# Tuning a nanobody against Morphogenetic protein

Our target is Morphogenetic protein: MKERGMIFNDAMVRAILEGRKTQTRRPVKNVRADNCLVIRKPTKKRNGVYTHVMDAPEHGLCPFGNVGDRIWVRETFNAFWLDNDVIQEIKDGVSLASELCDYKADYSDSSKPAEGWTPSIHMPRWASRILLEITDVRVERLHDMSEADAKAEGASPATYKITPPEAVYRVGFGDIWRGIYGQENWLSNPWVWVIEFKRIQEA

Here is the starting nanobody, numbered sequentially along the chain rather than by an antibody scheme: QLQLVESGGGLVQAGGSLRLSCTASGSADFMGWFRQGPGKEREFVASIDWSDGSTYYVDSVKGRFTISRDNAKNTLYLQMNSLKSEDTAVYYCAAAFIEDDGKFKHWGKGTRVTVSS

This is the structural model for those sequences.
């Protein structure tokens, strides 16, 4: 069992904490024109070894982990006021980071402190309050997601009058995806890692 | 391949100011500045989360340097004020993606800043 950090924005952290988000999609990088990934690069003396992207999880190619692995959530936070002694107490398990740090996801836009936030990429493991266990890993085309999948991504339903009722979560997810990766990426219908997870408590 | 091109380096007297720019060929999730002084290892200076604008600075530059962005131009800036001789370095623009666990794997060639006493 391995444990890896994974970055989520404020809205997705809220969705995890509220139990709405149990899936996350991340683009598959370096997909060849034949829809394959490289398992082993070619050399002057041997051919390369490749797999179709949909088979990639069974070859351990998912950079975010395998089934049974854990994800510690990295989110925008503030621990500016904690001195080294308090931080050591958190590392030793004497104190809880969730009780001592501020997390941007816990604030509404109207009550949010204007400054002092540290980007998620700088969150150390001791500051993370959310631990996830991977329950499934697969590869799909982005637009093959179902309405139930979009709901499990933590999307809010779209409220546009032209949106069909049966697609409100997929349209909502599309807005989220475009906000993160842009319109061109959305239109390309990329291959994505689909990671399913459950929130766990430390025993 | 994401390309990063820095500009704005030069020679400046102590106490002076410079503004560095970095133009990216595409979007990144995080961008930042690193520097390498003479005979030293490359060190982190500042970073910005491209989505929400949150920033982080190494202690030695807090209050003197400001990182900022222009989303429309895919351009990162570093405003350097109250420059000191120890700020003399080659400054590198860097980018990171969420799928790389936020590790900075994309680098520019650097722009040289010399602070004379």
């Amino acid at each position: 069992m391995k444990e890896r950090g994974m970055i989520f924005n404020d809205a997705m952290v809220r969705a995890i904490l509220e139990g709405r988000k149990t899936q996350t999609r991340r683009p598959v990088k370096n997909v060849r024109a034949d829809n394959c990934l490289v398992i082993r690069k070619p050399t002057k003396k041997r051919n390369g070894v490749y797999t179709h992207v949909m088979d990639a999880p069974e070859h351990g190619l998912c950079p975010f982990g395998n089934v049974g692995d854990r994800i510690w959530v990295r989110e925008t936070f503030n621990a500016f006021w904690l001195d080294n002694d308090v931080i050591q107490e958190i590392k030793d398990g004497v104190s809880l980071a969730s009780e001592l740090c501020d997390y941007k996801a816990d604030y509404s836009d109207s009550s949010k402190p204007a400054e002092g936030w540290t980007p998620s990429i700088h969150m150390p493991r001791w500051a993370s309050r959310i631990l996830l266990e991977i329950t499934d890993v697969r590869v799909e085309r982005l637009h093959d997601m179902s309405e139930a999948d979009a709901k499990a991504e933590g999307a809010s339903p779209a409220t546009y009058k032209i949106t069909p009722p049966e697609a409100v979560y997929r349209v909502g997810f599309g807005d989220i995806w475009r906000g993160i990766y842009g319109q061109e990426n959305w239109l390309s219908n990329p291959w994505v890692w689909v990671i399913e997870f459950k929130r766990i408590q430390e025993a | 391949q994401l390309q990063l091109v820095e500009s704005g380096g030069g020679l400046v007297q102590a106490g002076g100011s410079l503004r560095l720019s970095c133009t990216a060929s595409g979007s990144a999730d995080f961008m930042g500045w690193f520097r390498q002084g003479p005979g030293k290892e490359r060190e982190f200076v500042a970073s910005i989360d491209w989505s929400d604008g949150s920033t982080y600075y190494v202690d030695s530059v807090k209050g003197r340097f400001t990182i900022s962005r222009d989303n429309a131009k895919n351009t990162l800036y570093l405003q350097m004020n109250s420059l000191k001789s120890e700020d003399t370095a080659v400054y590198y623009c860097a980018a990171a993606f969420i799928e790389d666990d936020g590790k900075f794997k994309h680098w520019g060639k650097g722009t040289r800043v010399t602070v004379s006493s």

Every structure and outcome we discuss is computed rather than measured, so real binding may differ.

## Variant 1: Phe30 to Glu and Glu99 to Gly

Once Phe30 to Glu and Glu99 to Gly are introduced, the predicted interaction weakens sharply. In the starting design, our running best, binder Phe30 rests against the target's Ile7 and Ile121, while Glu99 forms a salt bridge with target Lys29. The variant has no reliable placement on the target. A charge beside two isoleucines could be responsible, as could the missing salt bridge.

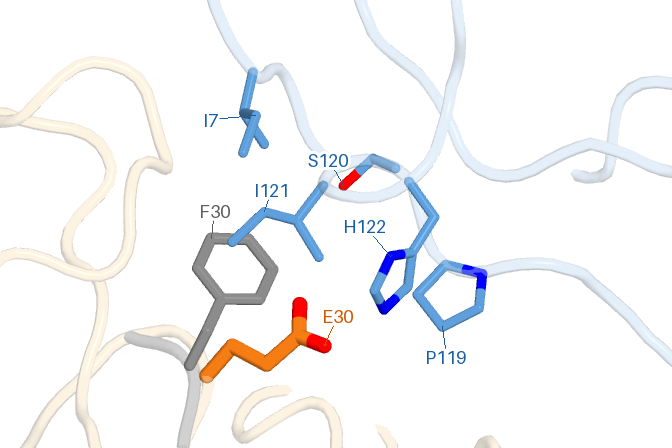
Phe30 to Glu, with the old side chain gray, the new one orange, and target residues including Ile7 and Ile121 blue. Here and below, any dashes link polar atoms that lie close in one sampled model; only those that persist from model to model count as bonds in the text.

## Variant 2: Phe30 to Met

Next comes Phe30 to Met. The predicted verdict: a large loss. Methionine is hydrophobic, which ought to suit the target's two isoleucines, yet the binding arrangement becomes uncertain. We might infer that a flat, rigid ring fits there in a way a flexible chain does not.

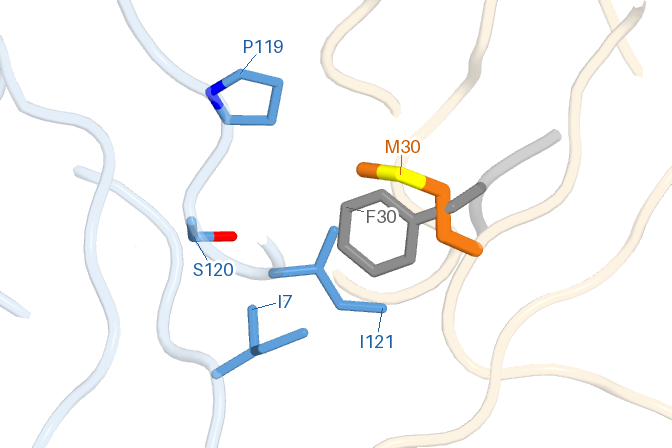
Phe30 to Met, beside target Ile7, Pro119, Ser120 and Ile121.

## Variant 3: Ser47 to Tyr

Ser47 to Tyr is expected to weaken binding greatly. The small serine, in the nanobody's framework, makes a hydrogen bond to target His122. Tyrosine also offers a hydroxyl, but at the far end of a bulky ring. Crowding is a plausible explanation, though we have no dependable complex in which to check it.

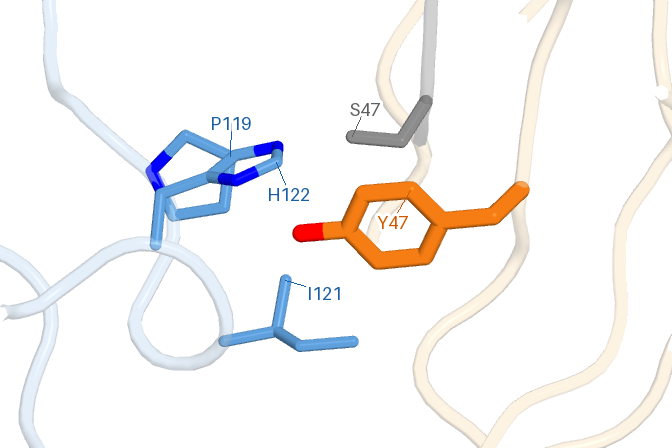
Ser47 to Tyr, with target Pro119, Ile121 and His122.

## Variant 4: Asp52 to Arg

Once we introduce Asp52 to Arg, the modelled interaction becomes much weaker. Binder Asp52 sits near another negative charge, target Asp10, so reversing it looks attractive on paper. Instead, the nanobody loses its well-defined position. Perhaps arginine is too long, or is repelled by the target's nearby Lys104.

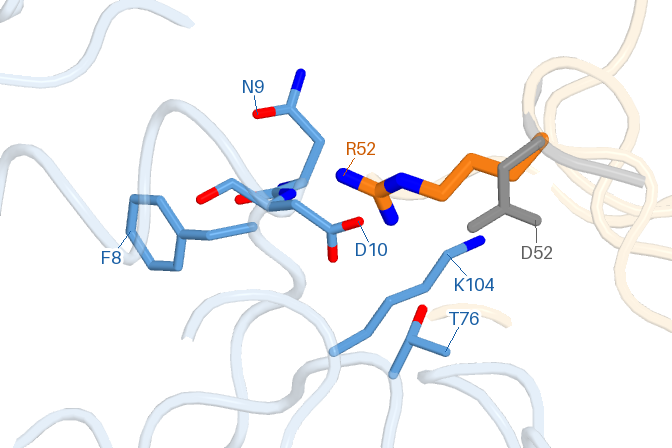
Asp52 to Arg, laid onto the earlier design's pose, near target Asp10, Thr76 and Lys104.

## Variant 5: Phe30 to Ile

Now take Phe30 to Ile. The computed verdict: a large loss. The ring's packing against target Ile7 and Ile121 gives way to an arrangement we cannot trust. Isoleucine is greasy, but shorter and branched near the backbone, so shape seems to matter here.

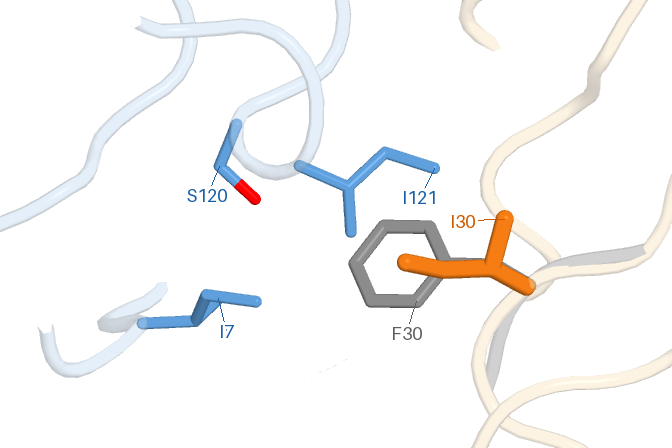
Phe30 to Ile, superimposed on the earlier pose, with target Ile7, Ser120 and Ile121.

## Variant 6: Phe30 to Gly

Phe30 to Gly is expected to weaken binding. Glycine leaves no side chain to cover the target's isoleucines, and no clear binding mode emerges. Notice that the drop is smaller than with methionine or isoleucine. The contacts don't tell us why.

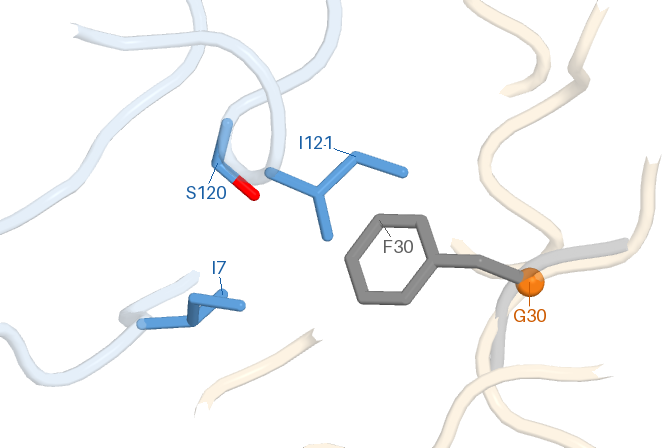
Phe30 to Gly, placed on the earlier pose beside target Ile7, Ser120 and Ile121.

## Variant 7: Phe30 to Glu and Phe97 to His

With Phe30 to Glu and Phe97 to His in place, the predicted interaction weakens severely. In the running best, Phe97 has no consistent contact with the target, whereas Phe30 covers its isoleucine pair. That makes position 30 the natural suspect, but the new complex is uncertain, and histidine could also disturb the binder's own loop.

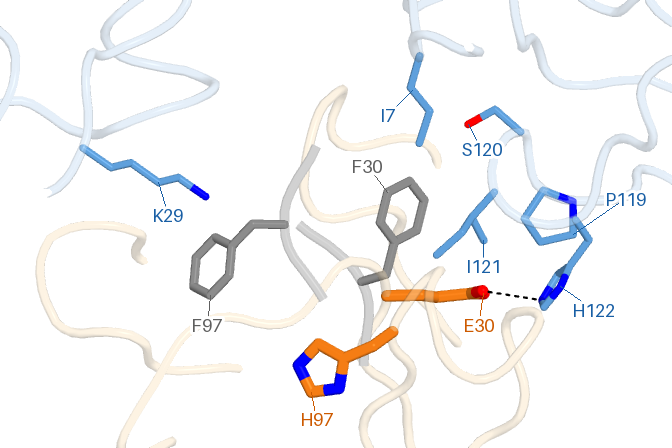
Phe30 to Glu and Phe97 to His, with target residues including Ile7, Lys29 and Ile121.

## Variant 8: Ser54 to Met

We turn to Ser54 to Met. The predicted verdict: a loss. Binder Ser54 lies against target Trp117 and Pro119, a surface that might welcome something hydrophobic. With methionine, however, the nanobody finds no convincing position. Its long, flexible chain may be a poor shape for this spot.

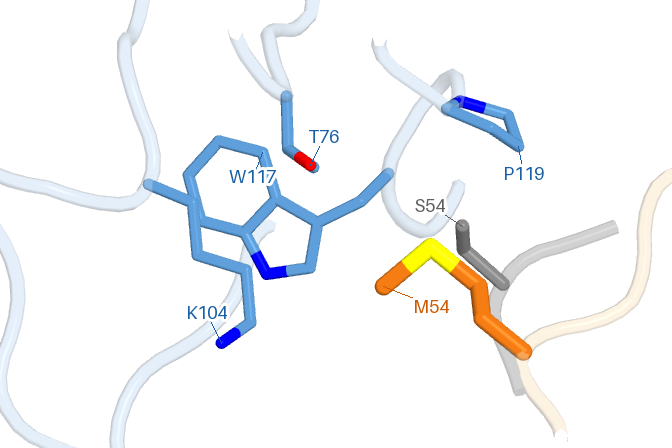
Ser54 to Met, among target Thr76, Lys104, Trp117 and Pro119.

## Variant 9: Phe30 to Ile and Asp52 to Glu

Phe30 to Ile together with Asp52 to Glu is expected to weaken binding substantially. The binder gives up its ring and keeps a negative charge at the position near target Asp10; its new contacts are too uncertain to read. Ile30 alone already carries a heavy penalty, so we learn little about Glu52.

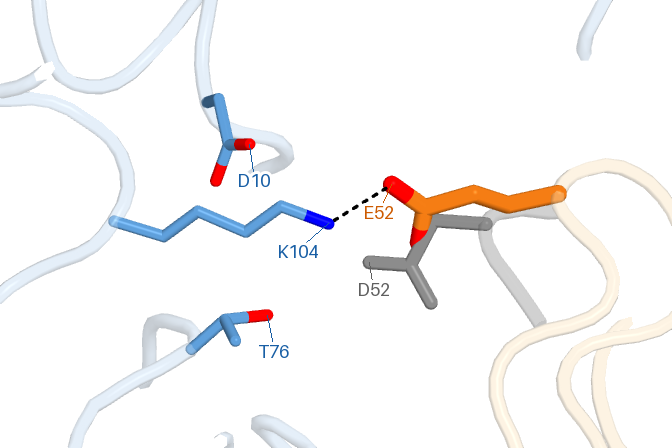
Asp52 to Glu, with target Asp10, Thr76 and Lys104.

## Variant 10: Phe30 to Asp

Once Phe30 to Asp goes in, the computed interaction falls off steeply, and the binder's placement is again unresolved. Aspartate is short and charged. Setting it against target Ile7 and Ile121 would probably strip water from its carboxylate while replacing little of the ring's packing.

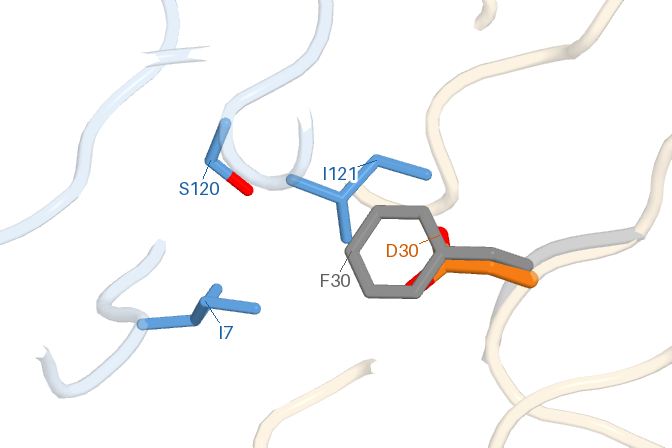
Phe30 to Asp, overlaid on the earlier pose, near target Ile7, Ser120 and Ile121.

## Variant 11: Phe30 to Glu

Here is Phe30 to Glu on its own. The predicted verdict: a large loss. No trustworthy interface forms, presumably because an acid cannot stand in for the ring on the target's isoleucines. This mutation alone is therefore enough for a loss like those in variants 1 and 7, although that doesn't show its partners there are harmless.

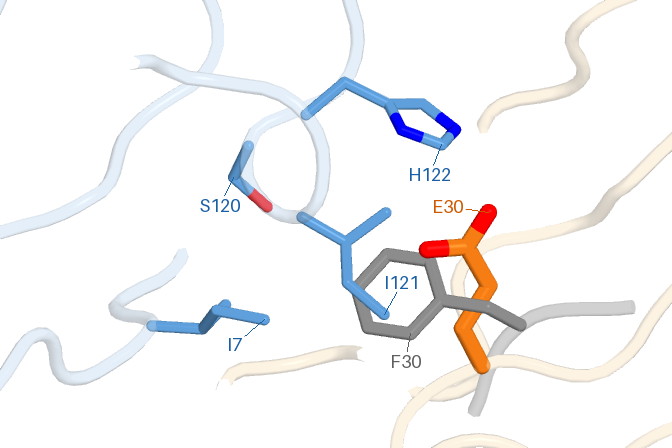
Phe30 to Glu, beside target Ile7, Ser120, Ile121 and His122.

## Variant 12: Phe97 to Leu and Ile98 to Leu

Phe97 to Leu with Ile98 to Leu is expected to weaken binding. Both sit in the nanobody's third binding loop, but only Ile98 consistently touches the target, at Ile7. The variant lacks a settled binding mode. Altered branching at 98 or a reshaped loop could explain that, and we cannot separate the two mutations.

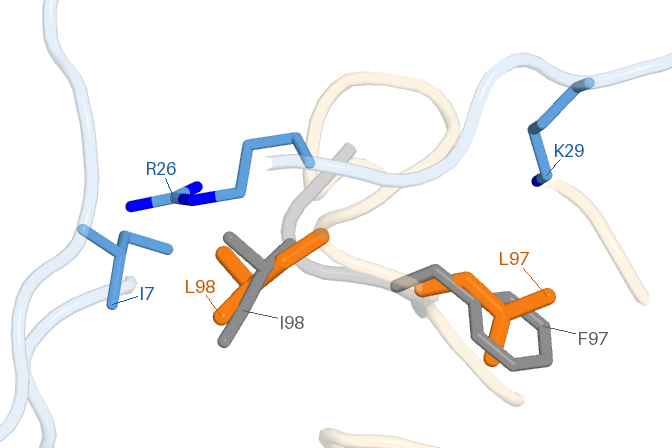
Phe97 to Leu and Ile98 to Leu, laid onto the earlier pose, with target Ile7, Arg26 and Lys29.

## Variant 13: Phe104 to Trp

Once Phe104 to Trp is introduced into the binder, the predicted interaction strengthens greatly. Phenylalanine leans on target Ile121, and tryptophan keeps that same partner. With no new partner to point to, a reasonable inference is that the broader double ring covers the isoleucine more fully. This becomes the running best, and we carry Trp104 forward.

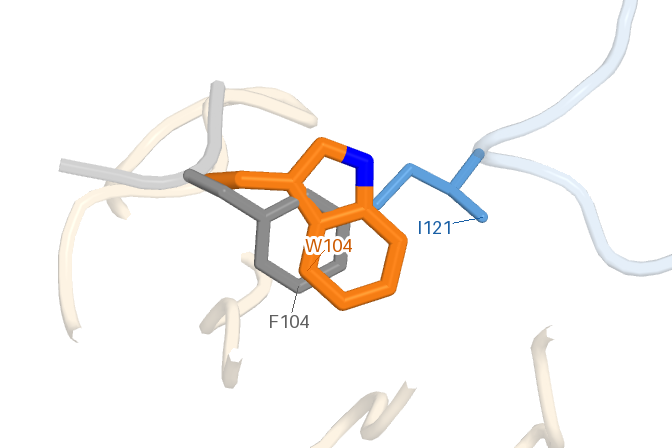
Binder Phe104 to Trp, next to target Ile121.

## Variant 14: Ser54 to Ile

Consider Ser54 to Ile. The computed verdict: a gain. Isoleucine keeps serine's contacts with target Trp117 and Pro119, and also reaches the target's Lys104. Its compact, branched shape may suit this surface better than methionine's does, though Met54 is tested only without Trp104. Ile54 joins Trp104 in the running best.

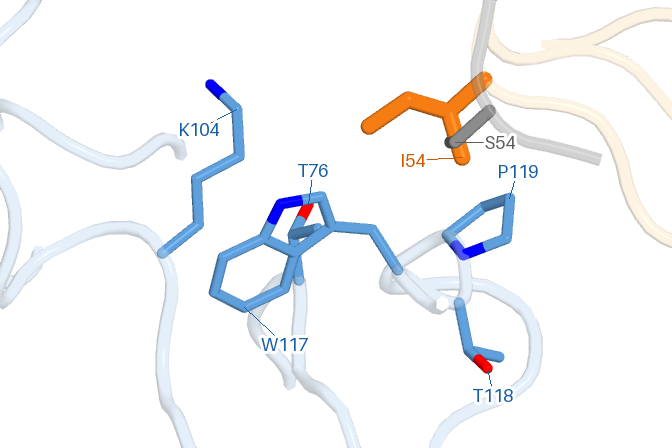
Ser54 to Ile, with target residues including Lys104, Trp117 and Pro119.

## Variant 15: Ser47 to Thr and Asp101 to Lys

Ser47 to Thr plus Asp101 to Lys is expected to weaken binding sharply. In the running best, Ser47 hydrogen-bonds to target His122, and the backbone of Asp101 to target Arg74. Now the nanobody shifts, and neither new residue holds a lasting contact. Threonine's extra methyl may crowd the histidine, or lysine may be repelled by the arginine.

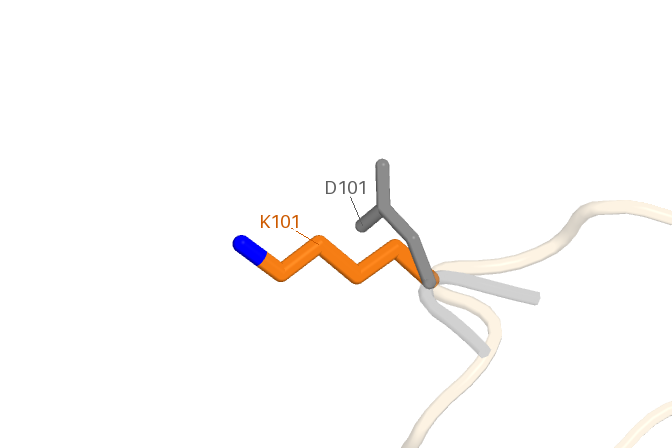
Asp101 to Lys, with the old binder laid onto the new pose and no target residue close enough to draw.

## Variant 16: Trp104 to Tyr

Once we change Trp104 to Tyr, the modelled interaction weakens. Tyrosine still touches target Ile121, and adds packing and a hydrogen bond with target His122. Binder Gly102 even gains a backbone hydrogen bond to target Arg74. So extra contacts need not mean a better design; perhaps tryptophan's broad nonpolar face is worth more. We keep Trp104.

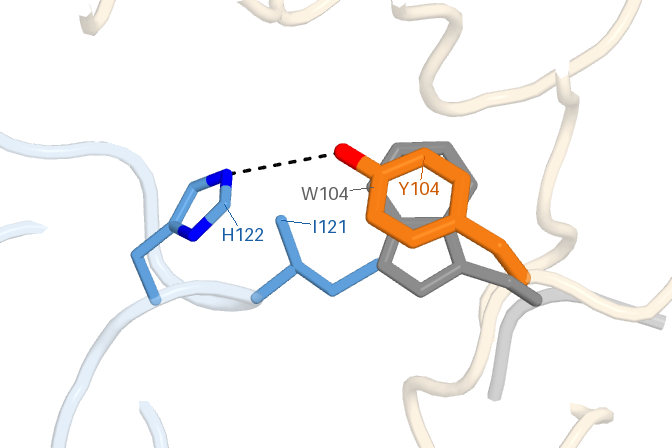
Binder Trp104 to Tyr, beside target Ile121 and His122.

## Variant 17: Phe30 to Trp

Now for Phe30 to Trp. The predicted verdict: a large loss. The side chain stays aromatic, yet the nanobody no longer has a clear seat on the target. The space by target Ile7 and Ile121 may fit a single ring but not a double one. The enlargement that helps at binder position 104 does not transfer here.

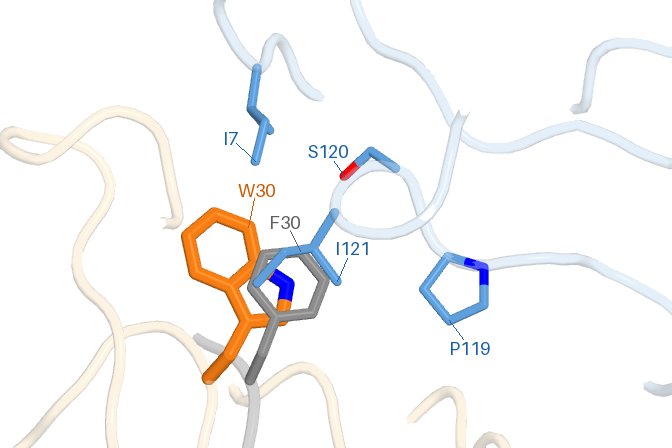
Phe30 to Trp, with target Ile7, Pro119, Ser120 and Ile121.

## Variant 18: Asp101 to Asn and Lys105 to Asn

Asp101 to Asn with Lys105 to Asn is expected to improve binding. Asn101 keeps the backbone hydrogen bond to target Arg74 and adds a bond to the backbone of target Gly5, plausibly because an amide can donate a hydrogen where a carboxylate cannot. Binder position 105 has no stable target contact before or after. Still, the mutations arrive together, so neither gets sole credit, and both enter the running best.

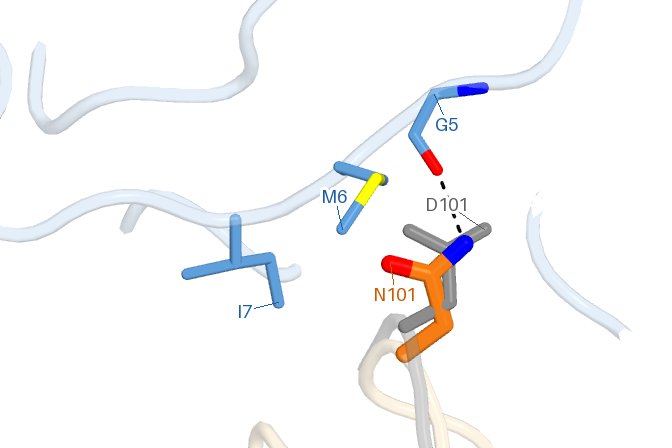
Asp101 to Asn, near target Gly5, Met6 and Ile7.

## What this target wants

Variant 18 is our best design overall, with far better predicted binding than the start and a confidently modelled interface. It carries Ser54 to Ile, Asp101 to Asn, Phe104 to Trp and Lys105 to Asn.

Here is its sequence: QLQLVESGGGLVQAGGSLRLSCTASGSADFMGWFRQGPGKEREFVASIDWSDGITYYVDSVKGRFTISRDNAKNTLYLQMNSLKSEDTAVYYCAAAFIEDNGKWNHWGKGTRVTVSS

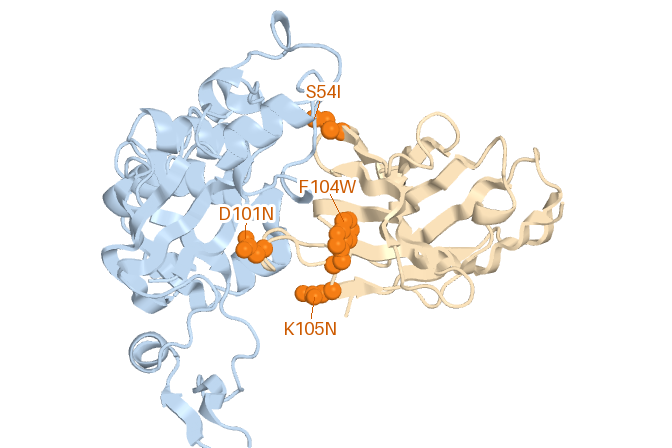
The whole final complex, with the target pale blue, the binder pale orange, and side chains that differ from the start as orange spheres.

So what should we take away? The predictions favor well-fitted hydrophobic cover for target Ile7 and Ile121, supplied by binder Phe30, Ile98 and Trp104. At position 30, phenylalanine beats every replacement tried. At 104, tryptophan does better than phenylalanine or tyrosine. At 54, the preference is for compact, branched isoleucine against target Lys104, Trp117 and Pro119.

Around that core, the favored design meets target His122 with aromatic Phe44 and Tyr56 and a small hydrogen-bonding Ser47. Binder Glu99 and Asp100 form salt bridges with target Lys29, and Asp52 now forms one with target Lys104. Neutral Asn101 bonds to target Gly5 and Arg74, and the backbone of Ile98 to target Arg26. Several of these positions are never changed alone, so their individual worth remains an inference.

Finally, the predictions argue against replacing the binder's Phe30, putting a bulky ring at 47 or placing arginine at 52. More tentatively, they discourage methionine at 54 and a positive charge at 101. On this surface, they favor matching the shape of a side chain as closely as its chemistry.